Interviewer: What surface of the target does this binder cover?

Designer: A mostly loop-built patch on a YjgF-like protein from Dikarya, with several acidic side chains, an arginine and backbone available for hydrogen bonding. All structures and binding outcomes here come from computed models of the complex, not from measurements.

Interviewer: The target sequence is: MPAEKLEWSAIDGQEHPVLGPAWKSNGHVFTSGIVGQNYSNGRIPESLEEQTELAIANVKKVLEASGSSLDKVFKVLMFISHSDYSATVNKIYGKHFPQKPARSCVVVAFMDAAIKVELEVVASTD

The starting minibinder, 63 residues long, is: RRYVARIEDEDGRKYRAASIPVEAARELGMTEEEAKRALRRRAERDRDEDDEDYTIISVREQR

Predicted structure:
């Protein structure tokens, strides 16, 4: 079966010129990097806690539109903008991912300094 | 580096709202003051059109 793209319209997201929100292939969903930005108004919470909750809520929305769910995630790439954020982000993350996916977490400089956390995940659709 | 509008809602929550990279504003031929004014107008327009209750805290260059 060929890979299948999730359209931005499926999650009420704005079109992007070079990337989509996710692709499905062979019973798996592969998401883009997903940040804590509100899809309807583009606003980014300044609170690390609120931004982290929103980033995970956005991952959940993309996965559910792809026939998956947060509990089916088994691989996570996590990007944070400062090493001091790790404890707070992990506390929230642990509530949503009790299955403990395979994960890398790295500190990066985001192109938009308002971004503090970004998640990219792989999940099964079965 | 971006010019950014910051807002606060009635619950005291803060957001980065409209923003534009400094270099993009320069490519459009805008001065710093023109860019800041445009961002403020956008935030005010969004508030009025959506009948929202928030305060524009600042419009400035963010490092």
């Amino acid at each position: 079966m060929p890979a299948e793209k999730l359209e931005w319209s499926a999650i009420d997201g704005q079109e992007h010129p070079v990337l989509g929100p996710a692709w499905k292939s062979n019973g798996h969903v592969f998401t883009s990097g997903i940040v804590g930005q509100n899809y309807s108004n583009g606003r980014i919470p300044e609170s690390l806690e609120e931004q982290t909750e929103l980033a995970i809520a956005n991952v959940k929305k993309v996965l559910e539109a792809s026939g998956s769910s947060l509990d089916k995630v088994f691989k996570v790439l996590m990007f944070i903008s400062h090493s001091d954020y790790s404890a707070t982000v992990n506390k929230i993350y642990g509530k949503h991912f009790p299955q403990k996916p395979a994960r890398s977490c790295v500190v990066v400089a985001f192109m938009d300094a308002a971004i503090k956390v970004e998640l990219e995940v792989v999940a099964s659709t079965d | 580096r971006r010019y950014v509008a910051r807002i606060e809602d009635e619950d005291g929550r803060k957001y980065r709202a409209a923003s534009i990279p400094v270099e993009a504003a320069r490519e459009l031929g805008m001065t710093e003051e023109e860019a800041k004014r445009a961002l403020r107008r956008r935030a005010e327009r969004d508030r009025d059109e959506d009948d929202e209750d928030y305060t524009i805290i600042s419009v400035r260059e963010q490092r």

How do they meet?

Designer: The binder's second strand runs along a target loop, with K14 and R16 making backbone hydrogen bonds to target E46 and I44. Between them, Y15 rests on target R43, I44 and P45. Binder R6, R13 and R16 form salt bridges with target E46, E50 and D112, respectively, while binder I7, E52 and Y54 gather around target R43. This is our baseline until a better design replaces it.

Interviewer: Is R2Y/K14H/Y54Q in the binder expected to enhance or reduce affinity?

Designer: It is expected to reduce it sharply, with no reliable binding pose. In the baseline, R2 grazes target D112, K14 lies against target E46, and Y54 against target R43. Losing positive charges near acidic residues could matter, as could losing the ring, but their effects can't be separated.

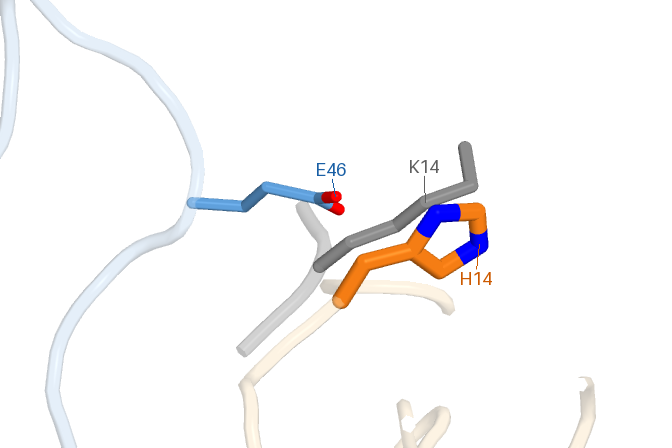
K14H beside target E46, with the old side chain gray, the new one orange and target residues blue. The close-ups each come from a single predicted structure, whose polar contacts are dashed; the description keeps to bonds found in a majority of the models.

Interviewer: Might R6L/K14Q/Y15I bind more poorly?

Designer: Yes, much poorer binding is expected, and the binder's placement becomes uncertain. Leucine cannot keep R6's salt bridge to target E46, glutamine removes another charge beside it, and isoleucine lacks the broad ring that Y15 lays on the target loop. Any of these may contribute.

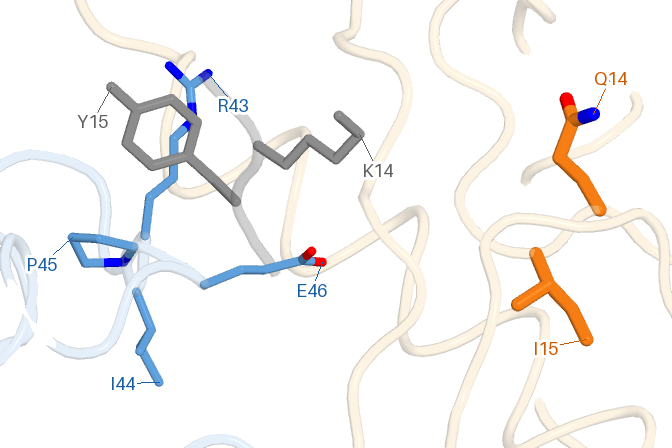
Y15I and K14Q overlaid on the earlier pose, with target R43, I44, P45 and E46.

Interviewer: Does Y54W damage the interface?

Designer: No, it likely benefits binding. This binder loop position leans on target R43 both before and after. Arginine's flat, charged end sits well against aromatic rings, and tryptophan's larger face probably covers it better. Y54W enters the baseline.

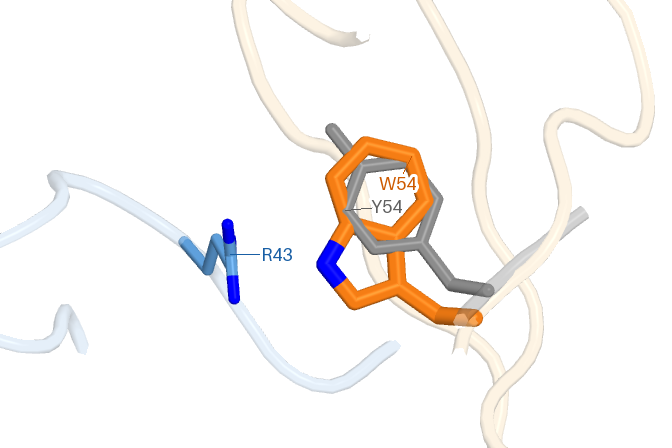
Y54W beside target R43.

Interviewer: What is the expected outcome of K14R/K36L relative to that baseline?

Designer: Likely severely impaired, with no convincing complex. K36, in the second helix, has no lasting target contact, whereas K14 sits against target E46. Arginine keeps the charge, so if position 14 is responsible, shape presumably matters too.

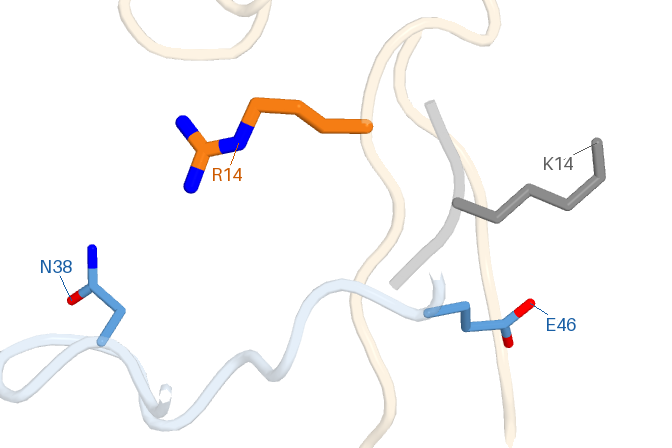
K14R overlaid on the earlier pose, with target N38 and E46.

Interviewer: Tell me plainly whether I7E/R13Y/Y15I helps or harms binding.

Designer: It harms predicted binding badly, leaving no dependable pose. Tyrosine cannot replace R13's salt bridge to target E50, and the mutations at I7 and Y15 both alter the surface that meets target R43. No single one can be blamed.

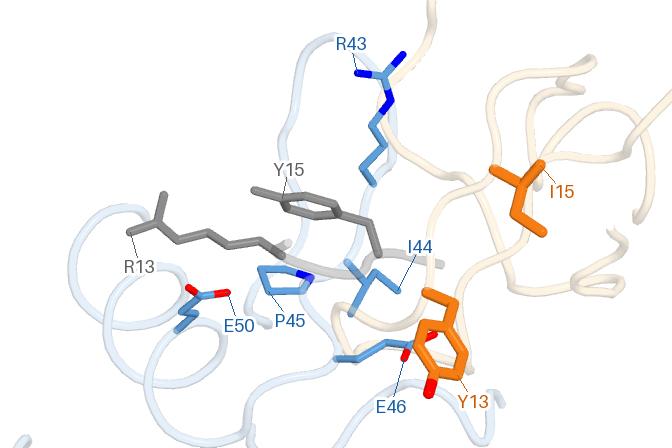
Y15I and R13Y overlaid on the earlier pose, with target R43 through E46 and E50.

Interviewer: Does R13K/A17Y/E52L improve affinity?

Designer: No, predicted affinity drops steeply, and the docking is unresolved. Leucine removes the charge that pairs binder E52 with target R43. Lysine may reach target E50 less well than R13, and tyrosine may crowd a spot where A17 only brushes target G42 and R43.

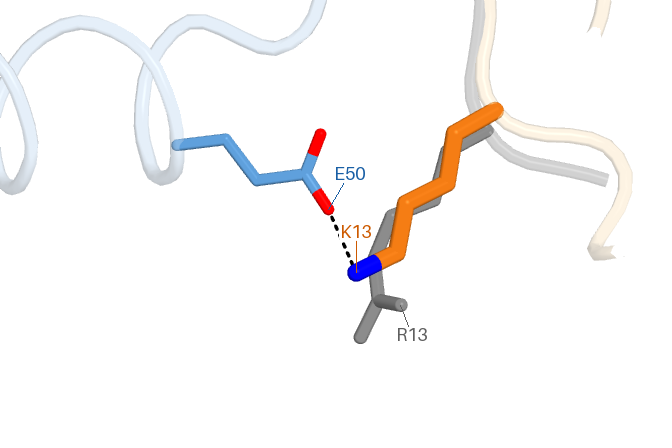
R13K beside target E50.

Interviewer: Should K14Q alone raise or lower affinity?

Designer: It is expected to lower it greatly, with no trustworthy pose. K14's hydrogen bond to target E46 uses backbone atoms, which glutamine also has. That points to the side chain: lysine probably contributes by lying along E46 and bringing positive charge near it.

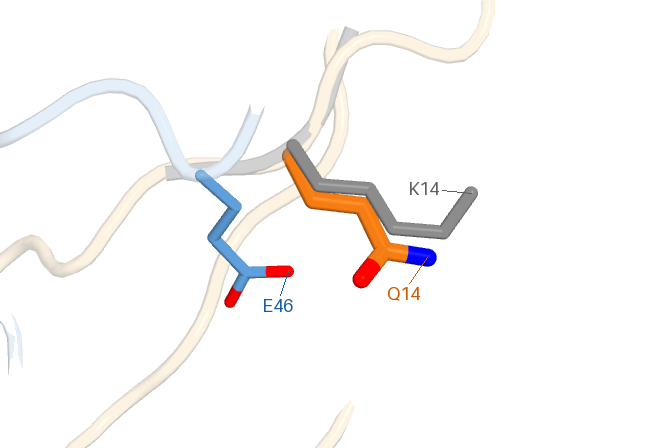
K14Q overlaid on the earlier pose, with target E46.

Interviewer: Might the V4A/D50N design bind less well?

Designer: No, it is predicted to bind better, and both mutations carry forward. Binder position 4 is in the first strand and binder position 50 in the second helix. One side chain shrinks and the other loses its charge, but neither steadily touches the target before or after, so contacts don't explain the gain.

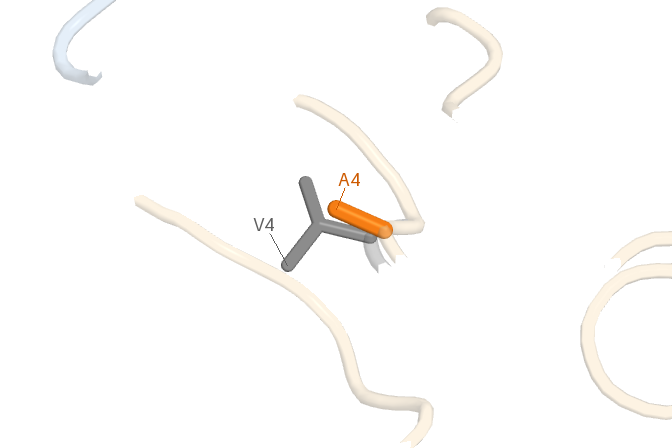
V4A in the binder, with no target residue close enough to show.

Interviewer: Can you tell me whether R6S/I7L damages the interface?

Designer: Yes, binding likely suffers. On the first strand, serine loses R6's salt bridge to target E46, while leucine still meets target R43 as I7 does. The missing salt bridge is the more obvious explanation, though leucine's different branching could contribute.

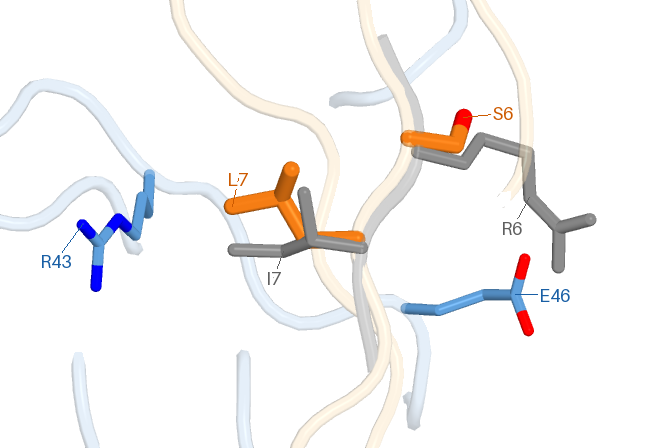
I7L and R6S with target R43 and E46.

Interviewer: How should K14Y/E52V compare with the baseline?

Designer: Binding is likely far weaker, and no clear pose emerges. The design replaces the lysine beside target E46 and the glutamate paired with target R43. Both new side chains are neutral, so charge matching plausibly suffers at both sites.

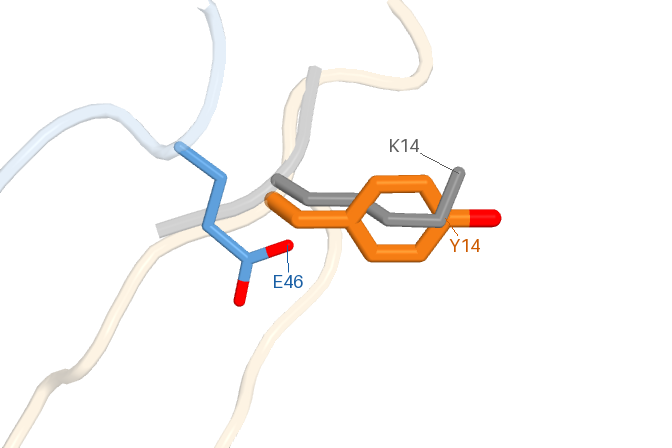
K14Y overlaid on the earlier pose, with target E46.

Interviewer: Does K14N/Y15L help or harm?

Designer: It does great harm in the prediction, which cannot place the binder reliably. Asparagine lacks K14's reach and charge beside target E46, and leucine lacks Y15's flat face against target R43, I44 and P45. Since mutating K14 alone can be so costly, leucine's share is unclear.

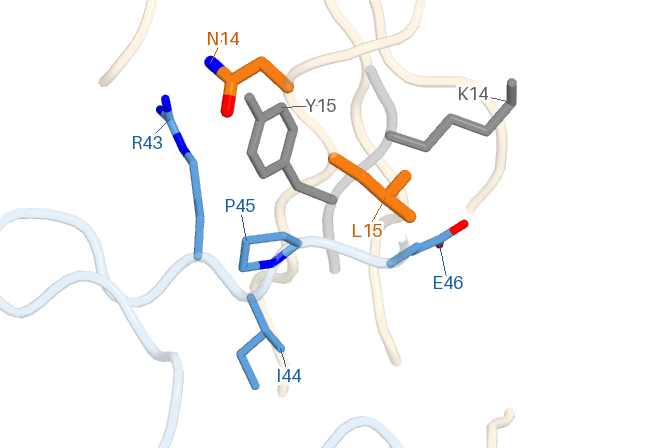
Y15L and K14N overlaid on the earlier pose, with target R43 through E46.

Interviewer: Does affinity improve with K14E?

Designer: No, modelled affinity falls dramatically, without a credible bound arrangement. Glutamate would put negative charge against target E46. Repulsion is plausible, but neutral glutamine also fares very badly, so losing lysine may be enough.

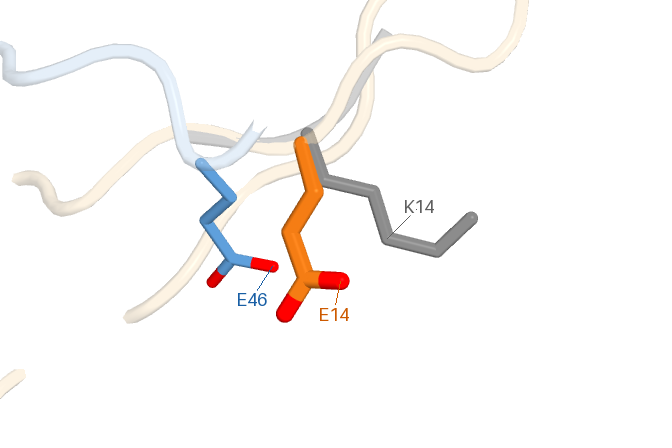
K14E overlaid on the earlier pose, with target E46.

Interviewer: Is R1G/K36I expected to be affinity-enhancing or affinity-reducing?

Designer: Expected to be enhancing, and both join the baseline. The binder's first residue and this second-helix position make no persistent target contact in either form. Each loses a positive charge, but the interface offers no direct explanation, and neither can take the credit alone.

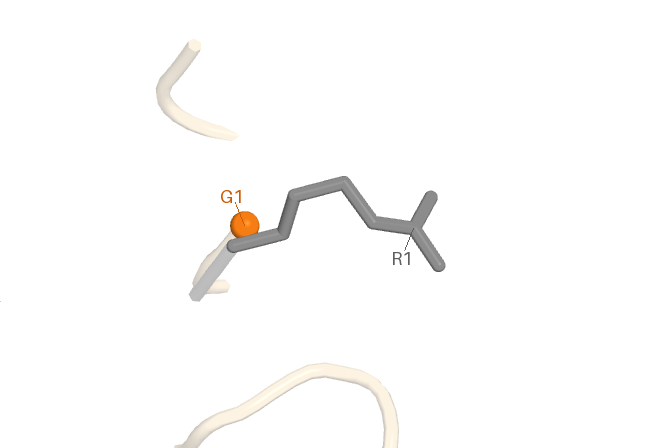
R1G in the binder, with no target residue within drawing range.

Interviewer: Might A18L weaken binding?

Designer: No, predicted binding is similar. Position 18 lies on the second strand, just beyond the residues gripping the target loop, and neither alanine nor leucine holds a target contact there. The baseline keeps alanine.

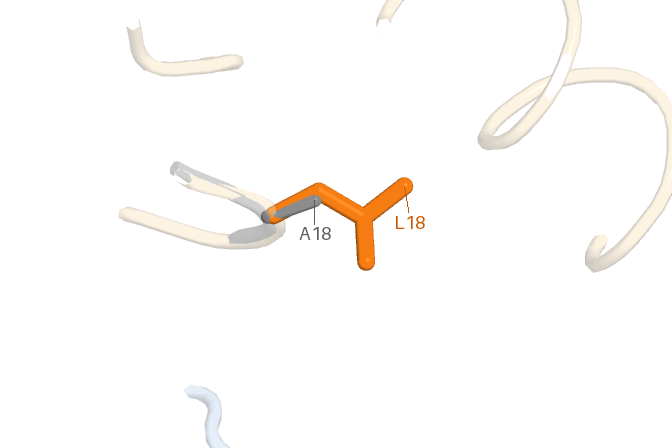
A18L in the binder, with no target residue near enough to draw.

Interviewer: Does A5V/A18L damage the interface?

Designer: Yes, binding likely suffers heavily, and the pose becomes doubtful. Neither alanine has a regular target contact. As A18L alone is tolerated, enlarging side chains on both strands may disturb the binder's own packing, but that is an inference.

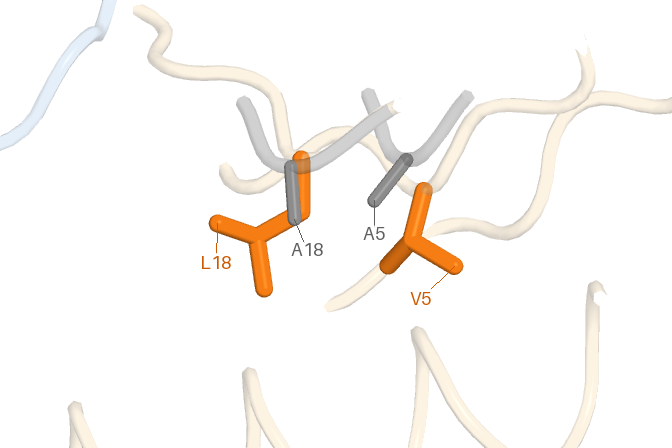
A18L and A5V overlaid on the earlier pose, with no target residue close enough to show.

Interviewer: What outcome is expected for K14M/A17D/Q62V against the baseline?

Designer: Likely much impaired, with no well-defined complex. Methionine offers length without lysine's charge beside target E46. A17 only skims target R43, and Q62, on the third strand, skims target D112, A113 and A114. K14M is a natural suspect, though aspartate is also generally unfavorable in strands.

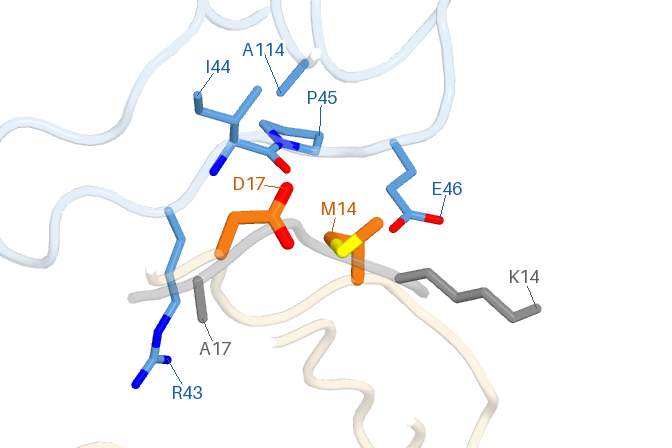
K14M and A17D overlaid on the earlier pose, with target R43 through E46 and A114.

Interviewer: Plainly, does R2I/Y15W help or harm?

Designer: It harms predicted binding greatly. In the current baseline, R2 forms a salt bridge with target D112, which isoleucine hardly reaches. Tryptophan still lies on target R43, I44 and P45. The lost charge pair may explain the drop, or the larger ring may fit less well despite keeping its neighbors.

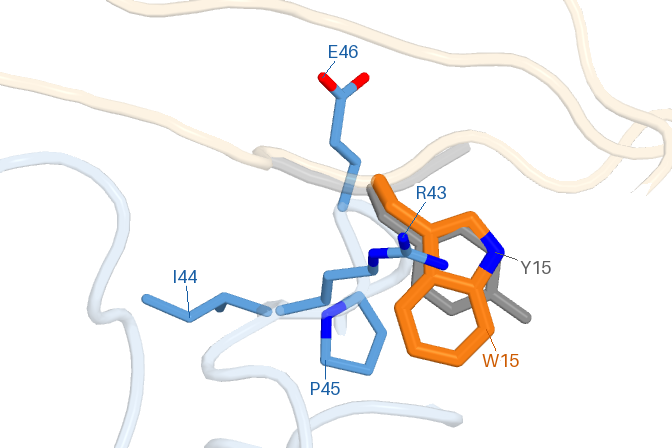
Y15W with target R43, I44, P45 and E46.

Interviewer: Could you tell me whether A5V/A24E/D51G improves affinity?

Designer: Yes, predicted affinity improves, and this becomes the baseline. The mutations sit in the binder's first strand, first helix and a loop, all without sustained target contact before or after, so the cause is unclear. Evidently valine at position 5 is acceptable in this combination, where position 18 remains alanine.

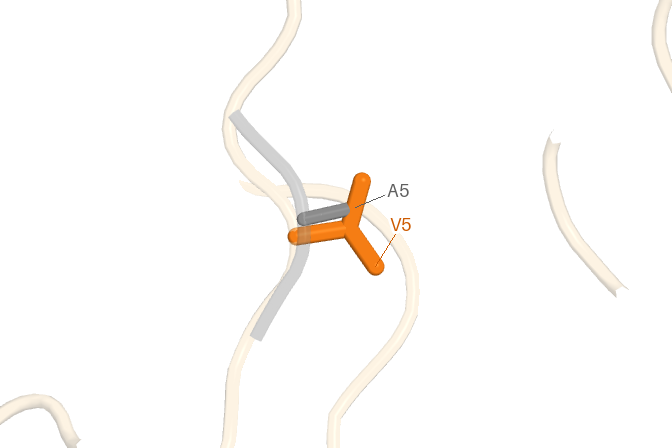
A5V in the binder, with no target residue within drawing range.

Interviewer: Would you expect A18L/M30L to enhance or reduce affinity?

Designer: A large reduction is expected, with no secure pose. Neither A18 nor the loop residue M30 consistently touches the target. The baseline now carries V5, so this design recreates the V5 and L18 pairing that fared badly earlier. The two may be incompatible, although M30L could also be responsible.

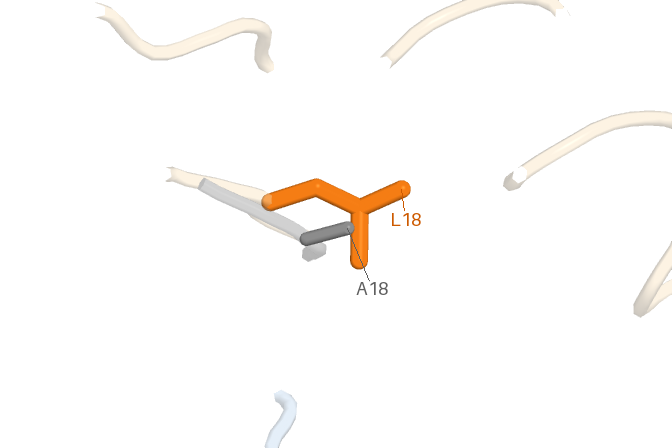
A18L overlaid on the earlier pose, with no target residue near enough to draw.

Interviewer: Which design comes out best overall?

Designer: The one carrying R1G/V4A/A5V/A24E/K36I/D50N/D51G/Y54W. It is predicted to bind far better than the start, with a confidently modelled interface. Its sequence is: GRYAVRIEDEDGRKYRAASIPVEEARELGMTEEEAIRALRRRAERDRDENGEDWTIISVREQR

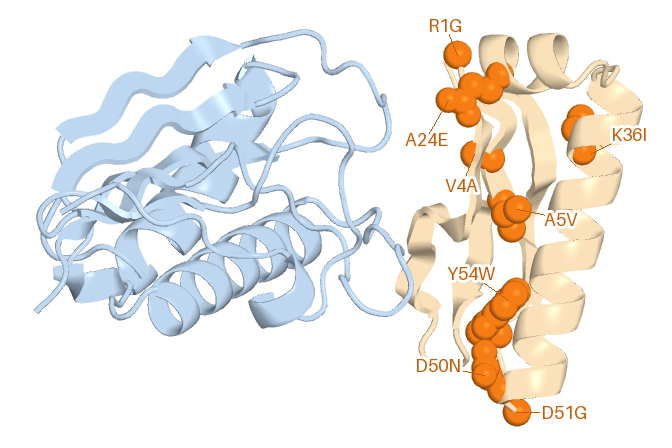
The whole final complex, with the target pale blue, the binder pale orange and side chains that differ from the start as orange spheres.

Interviewer: So what does this target want from a binder?

Designer: The predictions favor a strand that pairs with the backbone of target I44 and E46, surrounded by positive side chains. Binder R6 and K14 meet target E46, R13 meets target E50, and R2 and R16 meet target D112, which also takes a hydrogen bond from binder Q62. The case for lysine at 14 is strongest, since glutamine and glutamate each do great harm alone.

Target R43 calls for different chemistry: hydrophobic I7, acidic E52 and aromatic rings at binder positions 15 and 54. Tryptophan is favored over tyrosine at 54. At 15, tyrosine remains the safest choice, though its replacements only appear alongside other mutations.

The predictions argue against replacing K14, stripping away salt bridges, or combining V5 with L18. They also favor some mutations away from the interface, but these need judging in context, because a residue tolerated in one design may not suit the next.